# Reshaping a nanobody against a bacterial FAD-binding domain

The starting design is a 117-residue nanobody that lies across a patch of loops and helix on its target, the FAD-binding PCMH-type domain of UDP-N-acetylenolpyruvoylglucosamine reductase from Buchnera aphidicola subsp. Baizongia pistaciae. All structures and binding outcomes here come from computation, with nothing measured at the bench.

The target sequence: INVFAKKIIIVKTIKTLIKTWKKCNQENLPFLLLGKGSNVLFTKNYNGFVVVNRISGITIHEQKDYWLLHVKGGTKWNNLVKYTIQKKIYGLENLALIPGTVGAAPIQNIGAYGVEFKDVCQYVDVLYLNNSKIVRINSNNCLFGYRDSIFKKKHNPNSIILSVGIKLPKT

The starting nanobody: QLQLVESGGGLVQAGGSLRLSCTASGSMDNAGWFRQGPGKEREFVASIDEGASDSYYVDSVKGRFTISRDNAKNTLYLQMNSLKSEDTAVYYCAAATIVNGIVNIHWGKGTRVTVSS

Folding the sequences together gives this model.
């Protein structure tokens, strides 16, 4: 099956992401955001903008008893795990193998071996496209459950996970 | 559900080598090996991506173990060289699948590796 999108755009900055969404909205076209290594299967032609989020990066904030990582949502999950092992920052190893991006991980509260994303999550930063506002949501307010979170529910389809805060113990 | 079957475990003397295999009933996305030693929690050993273009290892096995895959055979390998007594563990194959946008992690039953001194 051949499936085509009207326009495919790779974004590497928040500014470009917002600009692209505004252009798509002005043209009254559908907008679909994909992470790197996407979980999306096209089964028919898509008459709209397909945007690939490559807003990536990892920042380490060392604290007395723990590491706080600020990770942009376009970062590949396996690159994050690899990076932490190389830095001897432990706690993500059982979540190796998860395909896709860091921004996708909170949506289903991805887990393996009794470790879930919520176990390491301190916060999630969300961009609301309609007003271009970024809101930091603490982990307790994400309502993480088995393969579920507030990000999976349909009540705000014009939101994008920009970054996450990951808290890992020093040992 | 993806079925994963490990083989190649056994008893080996320190300094020796073993090759583990894991045959999957279907295609795998990212795949890897984990192990659980006596009285220890399960720990990551090695990972390889779907295209076999990137792999990484826990520091304790780096340079001694090599992960590889044969996608035509749906098979994952772990070549273990210069084995040490601390490598004694049950080794588990693991792989991801993506079905209708849902990511699932699948695990084998494990194969025992015992390294004697």
């Amino acid at each position: 099956i051949n499936v085509f999108a009207k326009k495919i755009i790779i974004v590497k900055t928040i500014k470009t992401l917002i600009k692209t969404w505004k252009k798509c909205n002005q043209e009254n076209l559908p907008f679909l955001l994909l992470g790197k290594g996407s979980n999306v299967l096209f089964t028919k032609n898509y008459n709209g903008f397909v945007v690939v989020n490559r807003i990536s990066g990892i920042t380490i904030h060392e604290q007395k008893d723990y590491w706080l990582l600020h990770v942009k949502g376009g970062t590949k999950w396996n690159n994050l795990v690899k990076y932490t092992i190389q830095k001897k920052i432990y706690g993500l190893e059982n979540l190796a193998l998860i395909p896709g991006t860091v921004g996708a991980a909170p949506i289903q509260n991805i887990g393996a071996y009794g470790v879930e994303f919520k176990d390491v999550c301190q916060y999630v930063d969300v961009l609301y496209l309609n007003n271009s506002k970024i809101v930091r949501i603490n982990s307790n307010n994400c309502l993480f459950g088995y393969r579920d979170s507030i990000f999976k529910k349909k009540h705000n389809p014009n939101s994008i996970i920009l970054s996450v805060g990951i808290k890992l113990p020093k040992t | 559900q993806l079925q994963l079957v490990e083989s190649g475990g056994g008893l080996v003397q320190a300094g020796g080598s073993l090759r583990l295999s894991c045959t999957a009933s279907g295609s795998m996305d990212n795949a890897g090996w984990f192990r659980q030693g006596p009285g220890k929690e399960r720990e990551f050993v090695a990972s390889i991506d779907e295209g076999a273009s990137d792999s990484y290892y826990v520091d304790s096995v780096k340079g001694r173990f090599t992960i590889s895959r044969d996608n035509a055979k749906n098979t994952l390998y772990l070549q273990m060289n210069s084995l040490k007594s601390e490598d004694t563990a049950v080794y588990y194959c693991a792989a991801a699948t993506i079905v209708n946008g849902i990511v699932n992690i699948h695990w084998g039953k494990g194969t025992r590796v015992t390294v004697s001194s």

Residues are numbered sequentially along each chain, without an antibody numbering scheme.

The binder uses both its framework and its variable loops, the CDRs. Its D29, N30, F34, I98, V103 and I105 gather around a hydrophobic target loop containing L97, I98 and P99. Binder F44 and Y56 meet the helix bearing target I85, while binder R42 and W107 lie against target Y113. Salt bridges join binder D54 to target K82 and binder D59 to target K88.

Each trial changes the baseline, meaning the best design so far. All changes are to the binder.

## 1. What do N30→H and I98→V do together?

Predicted affinity rises, and the pair becomes the baseline. In CDR1, N30 touches target L97 and hydrogen bonds to its backbone. Histidine gives up that bond for one to target N78, and its ring rests against target N78, L97 and P99. In CDR3, the shorter V98 keeps only a glancing contact with target P99. Histidine's broader reach is a plausible source of the gain, though the changes are not tested separately.

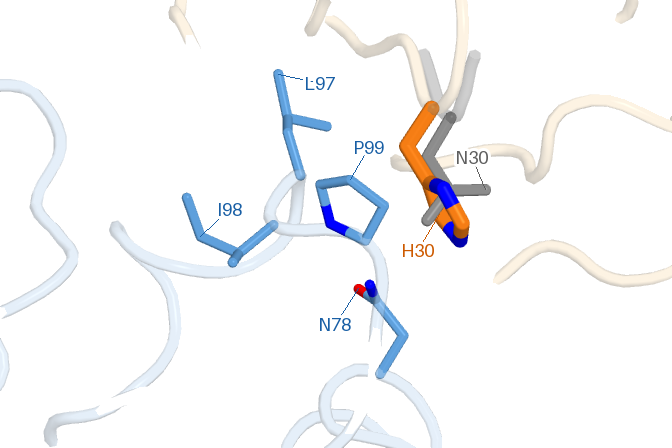
N30→H near target N78, L97 and P99, with the old side chain gray, the new one orange and target residues blue. The close-ups each come from a single predicted structure, whose polar contacts are dashed; some don't hold up in repeat predictions, and the text doesn't count them.

## 2. How does A94→W fare?

The variant is expected to be a far weaker binder. A94, at the base of CDR3, only grazes target L97, and with tryptophan there the nanobody cannot be placed reliably. A light contact need not mean spare room: the bulky ring may crowd the target loop or the binder's own fold.

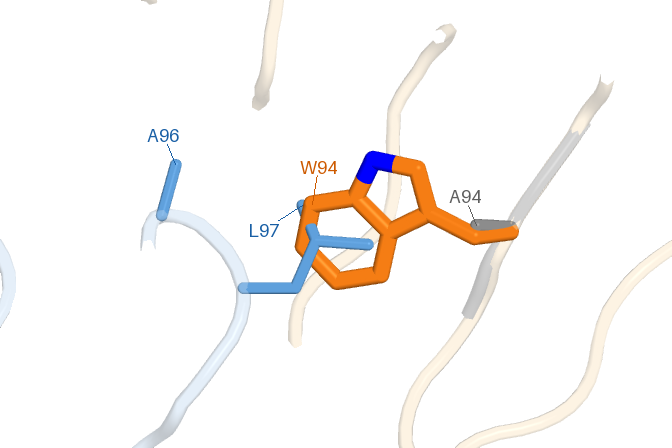
A94→W, overlaid on the earlier design's pose, beside target A96 and L97.

## 3. What happens with S47→R and D54→R?

Predicted affinity falls sharply. On either side of the CDR2 turn, S47 hydrogen bonds to the backbone of target A96 and D54 pairs with target K82. The variant's binding position is uncertain, but arginine could be too long for the first site and would put a positive charge beside a lysine at the second.

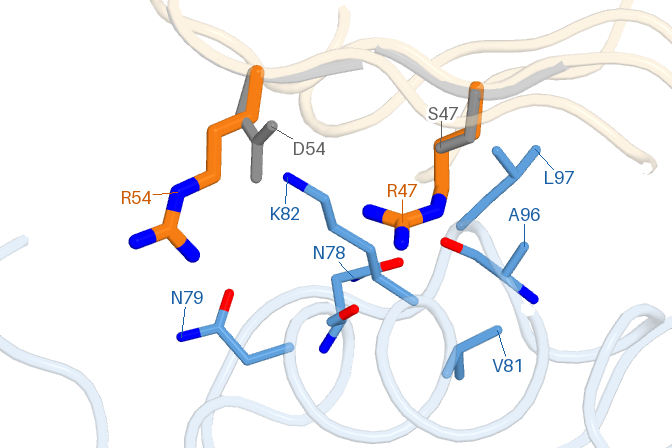
S47→R and D54→R, superimposed on the earlier pose, with target N78, K82, A96 and L97.

## 4. What is the effect of H30→L with Y56→V?

The calculation strongly disfavors this pair. In the baseline, H30 and Y56 both hydrogen bond to target N78. Y56, just past CDR2, also bonds to the backbone of target A96 and covers target V81, K82 and I85. Leucine and valine side chains cannot make hydrogen bonds, which may be why no dependable arrangement emerges.

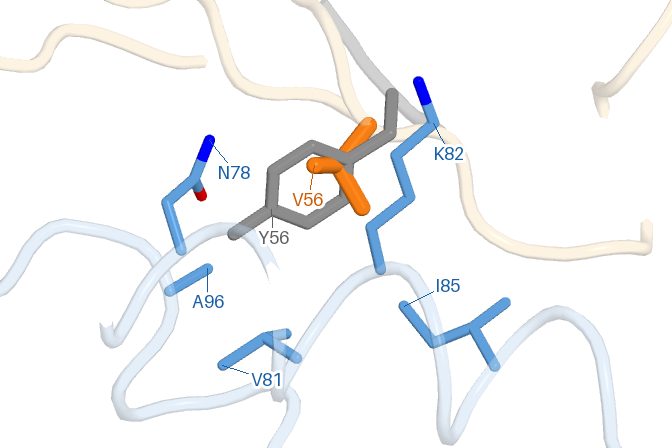
Y56→V among target N78, V81, K82, I85 and A96.

## 5. What does Y56→A do on its own?

The nanobody is predicted to bind much more weakly. Tyrosine spans the target from its helix to A96, whereas alanine reaches only target K82 and loses the hydroxyl's hydrogen bonds. A new bond from the backbone of binder S55 to target K82 does not compensate. Because this change comes alone, it points directly to Y56 as an anchor.

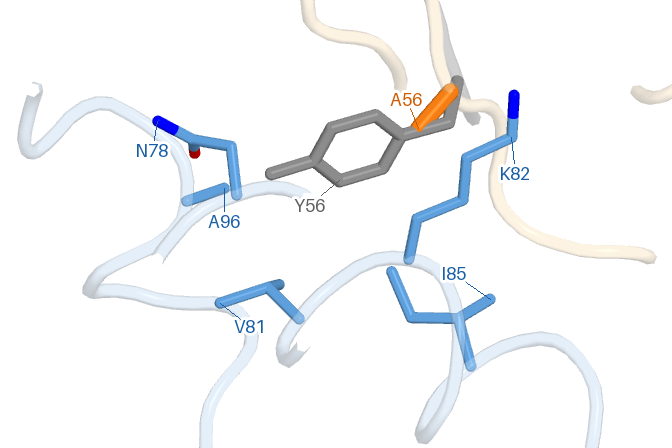
Y56→A facing target N78, V81, K82, I85 and A96.

## 6. How does the design respond to G32→D?

It suffers a large drop in predicted affinity. G32 lies on the strand after CDR1, just brushing target L97. The aspartate variant has no trustworthy placement, so the cause must be inferred: it adds both bulk and charge next to a leucine, where a carboxylate could lose water without finding a partner.

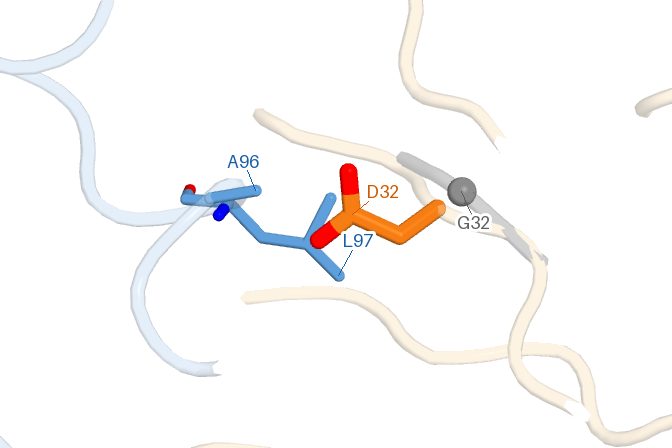
G32→D, mapped onto the earlier pose, next to target A96 and L97.

## 7. What comes of A31→V and V103→I?

These changes are expected to reduce affinity greatly. At the end of CDR1, valine skims target L97 just as alanine does. In CDR3, I103 keeps valine's contact with target P99 and adds target I98, while binder H30 stops resting against target N78. Such modest shifts do not explain so large a loss.

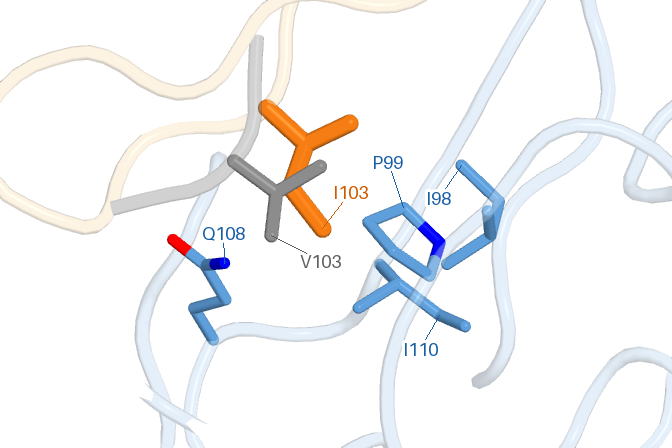
V103→I alongside target I98, P99, Q108 and I110.

## 8. Where does I105→F lead?

Predicted affinity is essentially unchanged, so the baseline keeps isoleucine. Near the end of CDR3, I105 touches target I98 and A112. Phenylalanine retains those neighbors and extends to target L97. The site seems to accept either hydrophobic shape, with no evident reward for the extra contact.

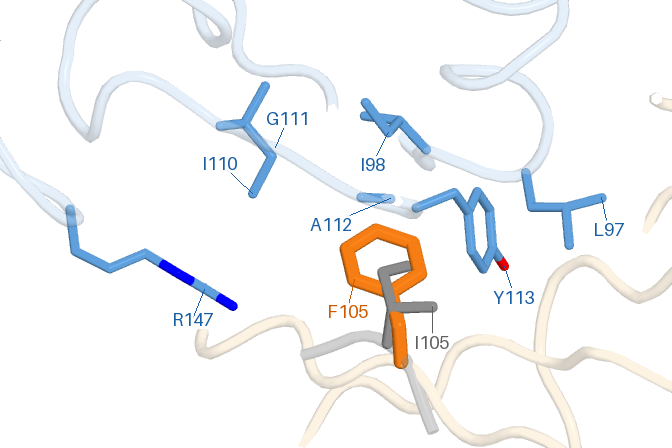
I105→F with target L97, I98, A112 and Y113.

## 9. How do S47→I and S55→E play out?

The result is expected to be a much weaker binder. Isoleucine cannot reproduce the hydrogen bond from S47 to the backbone of target A96. At the end of CDR2, S55 has only a faint contact with target K82. Glutamate could in principle pair with that lysine, but the modelled complex is too uncertain to tell. Both replacements tried at 47 are larger than serine, hinting at a tight space, although each comes with another change.

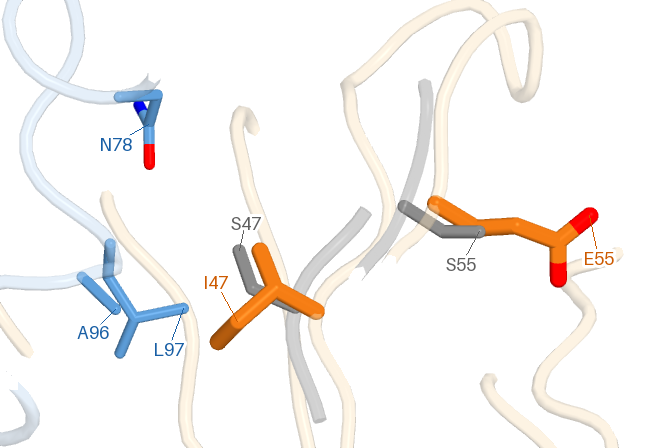
S47→I and S55→E shown with target N78, A96 and L97.

## 10. What follows from D54→A and V98→E?

Computed affinity falls steeply. Alanine removes the charge that pairs D54 with target K82, and glutamate introduces a charge where V98 lightly meets the nonpolar ring of target P99. Either could be costly, and without a reliable structure of the complex their effects remain unclear.

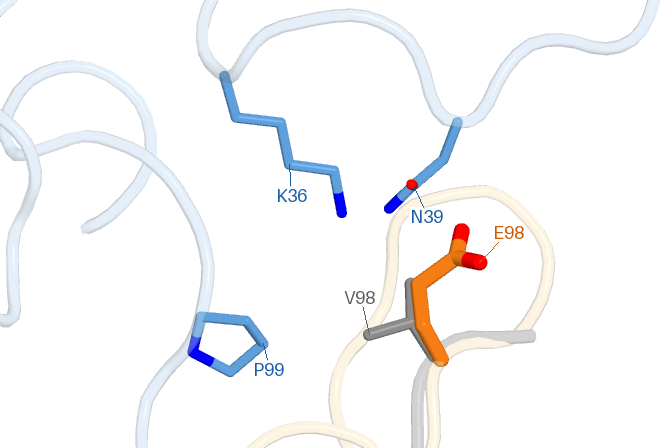
V98→E, placed on the earlier pose, with target K36, N39 and P99.

## 11. What about H30→D with V98→I?

This combination is heavily disfavored by the calculation. H30 bonds to target N78 and lies over target L97 and P99, while V98 only grazes that proline. The variant settles into no convincing position. Since I98 simply restores the starting residue, suspicion falls on placing aspartate against the hydrophobic loop, though that change is not tested alone.

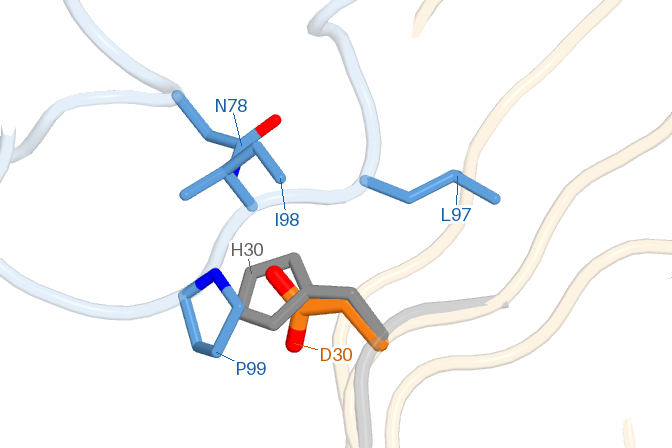
H30→D, overlaid on the earlier pose, near target N78, L97 and P99.

## 12. What does V103→Y do?

The nanobody is predicted to bind more tightly, and Y103 joins the baseline. Valine touches only target P99. Tyrosine spreads across target I98, P99 and I110 and hydrogen bonds to the backbone of target G111. A ring with a polar tip appears to suit this hydrophobic patch edged by backbone. The gain comes even though binder H30 loses its bond to target N78 and binder F34 loses contact with target N94.

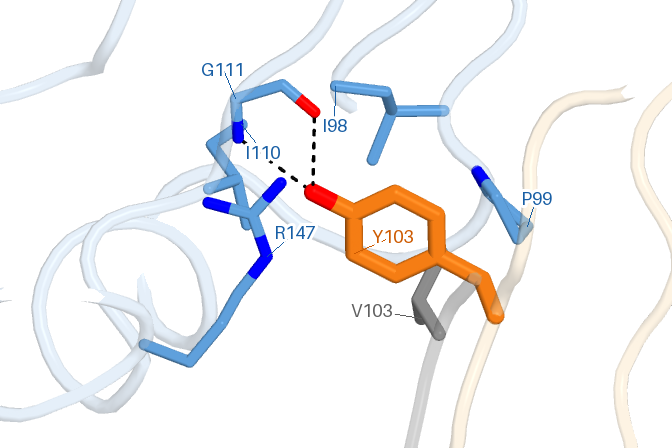
V103→Y among target I98, P99, I110, G111 and R147.

## 13. How do S55→Q and Y56→M compare with the baseline?

Predicted binding is far weaker. Glutamine, like serine, scarcely reaches target K82. Methionine covers target V81, K82 and I85 and touches N78, but lacks tyrosine's hydrogen bond to that asparagine. The binder's H30 and F34 regain the interactions lost in trial 12, to no avail. Together with trial 5, this suggests that position 56 needs tyrosine's ring or hydroxyl, although Q55 may contribute to the loss.

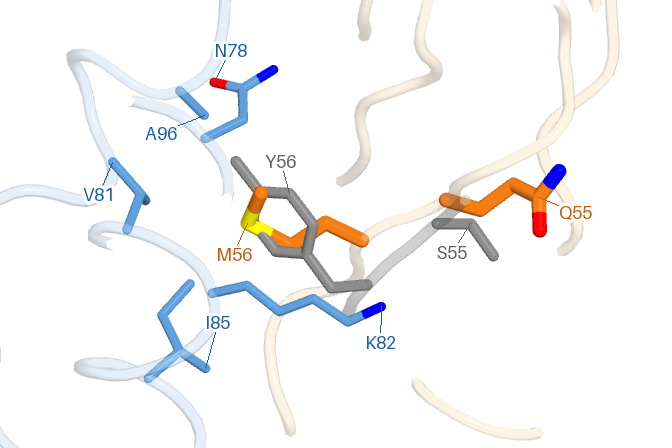
Y56→M and S55→Q beside target N78, V81, K82 and I85.

## 14. What results from I102→E and N104→T?

The pair is expected to enhance affinity, and both CDR3 changes are carried forward. I102 has no lasting contact with the target, but glutamate forms a salt bridge with target K152. Position 104 finds no consistent partner before or after. Elsewhere, binder A96 now meets target P99, and Y103 gains a hydrogen bond to target R147. The salt bridge is the most visible explanation, but threonine could also help shape the loop.

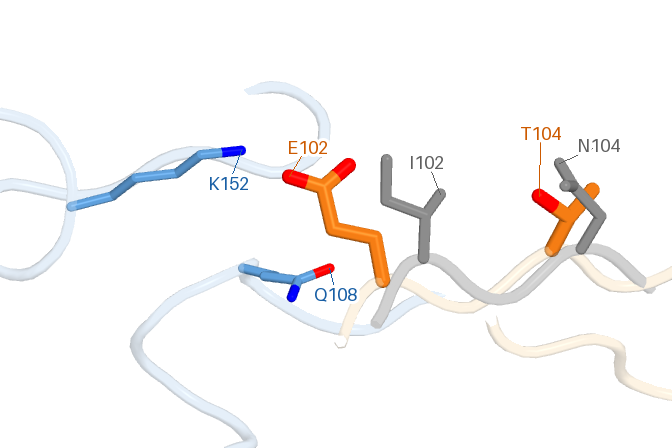
I102→E and N104→T with target Q108 and K152.

## 15. What is the outcome of D29→Y and Y103→I?

Predicted affinity falls, and the baseline stands. In CDR1, tyrosine touches target P99 just as D29 does. I103 still meets target I98 and P99 but gives up target I110 and the hydrogen bonds to target G111 and R147. Binder H30 also parts from target N78, as do binder A96 and V98 from target P99. The loss fits the value of Y103 seen in trial 12, though Y29 may share responsibility.

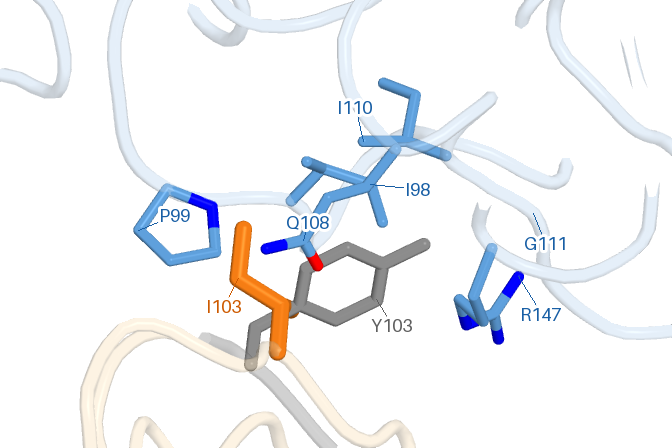
Y103→I near target I98, P99, I110, G111 and R147.

## The resulting design

The best design is the one from trial 14, carrying N30→H, I98→V, I102→E, V103→Y and N104→T. It is predicted to bind far more tightly than the starting nanobody, and its interface is modelled with confidence.

Its sequence: QLQLVESGGGLVQAGGSLRLSCTASGSMDHAGWFRQGPGKEREFVASIDEGASDSYYVDSVKGRFTISRDNAKNTLYLQMNSLKSEDTAVYYCAAATVVNGEYTIHWGKGTRVTVSS

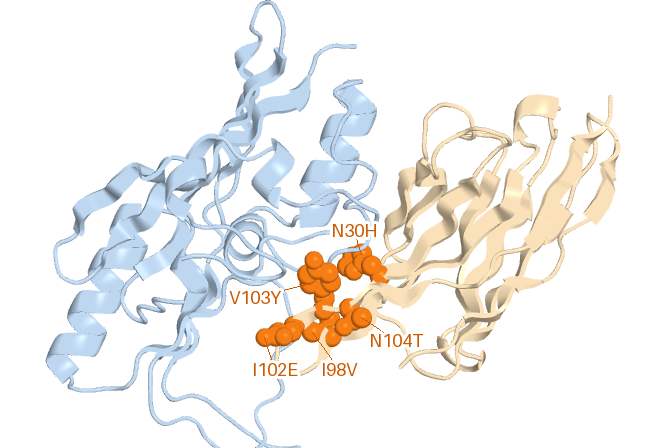
The final complex, with the target pale blue, the binder pale orange and side chains that differ from the start as orange spheres.

## What this target wants from a binder

The predictions favor rings that can both cover nonpolar surface and make hydrogen bonds. The clearest cases, each backed by a lone change, are binder Y56 against the target helix from N78 to I85 and binder Y103 over target I98, P99 and I110. Histidine at binder position 30 fits the pattern, with less direct support.

Around this core, the favored design sets acids opposite lysines: binder D54, D59 and E102 face target K82, K88 and K152, respectively. Binder F34, R42, F44 and W107 supply contacts in both the starting and final designs but are never varied. Position 105 accepts isoleucine or phenylalanine.

The calculations disfavor tryptophan at binder position 94 and aspartate at 32, suggesting that residues tucked beside target L97 should stay small and uncharged. Every replacement tried for Y56 is also disfavored. More tentatively, the paired changes argue against enlarging binder A31 or S47, removing the negative charge of D54, or placing acids at 30 and 98 beside the target's hydrophobic loop.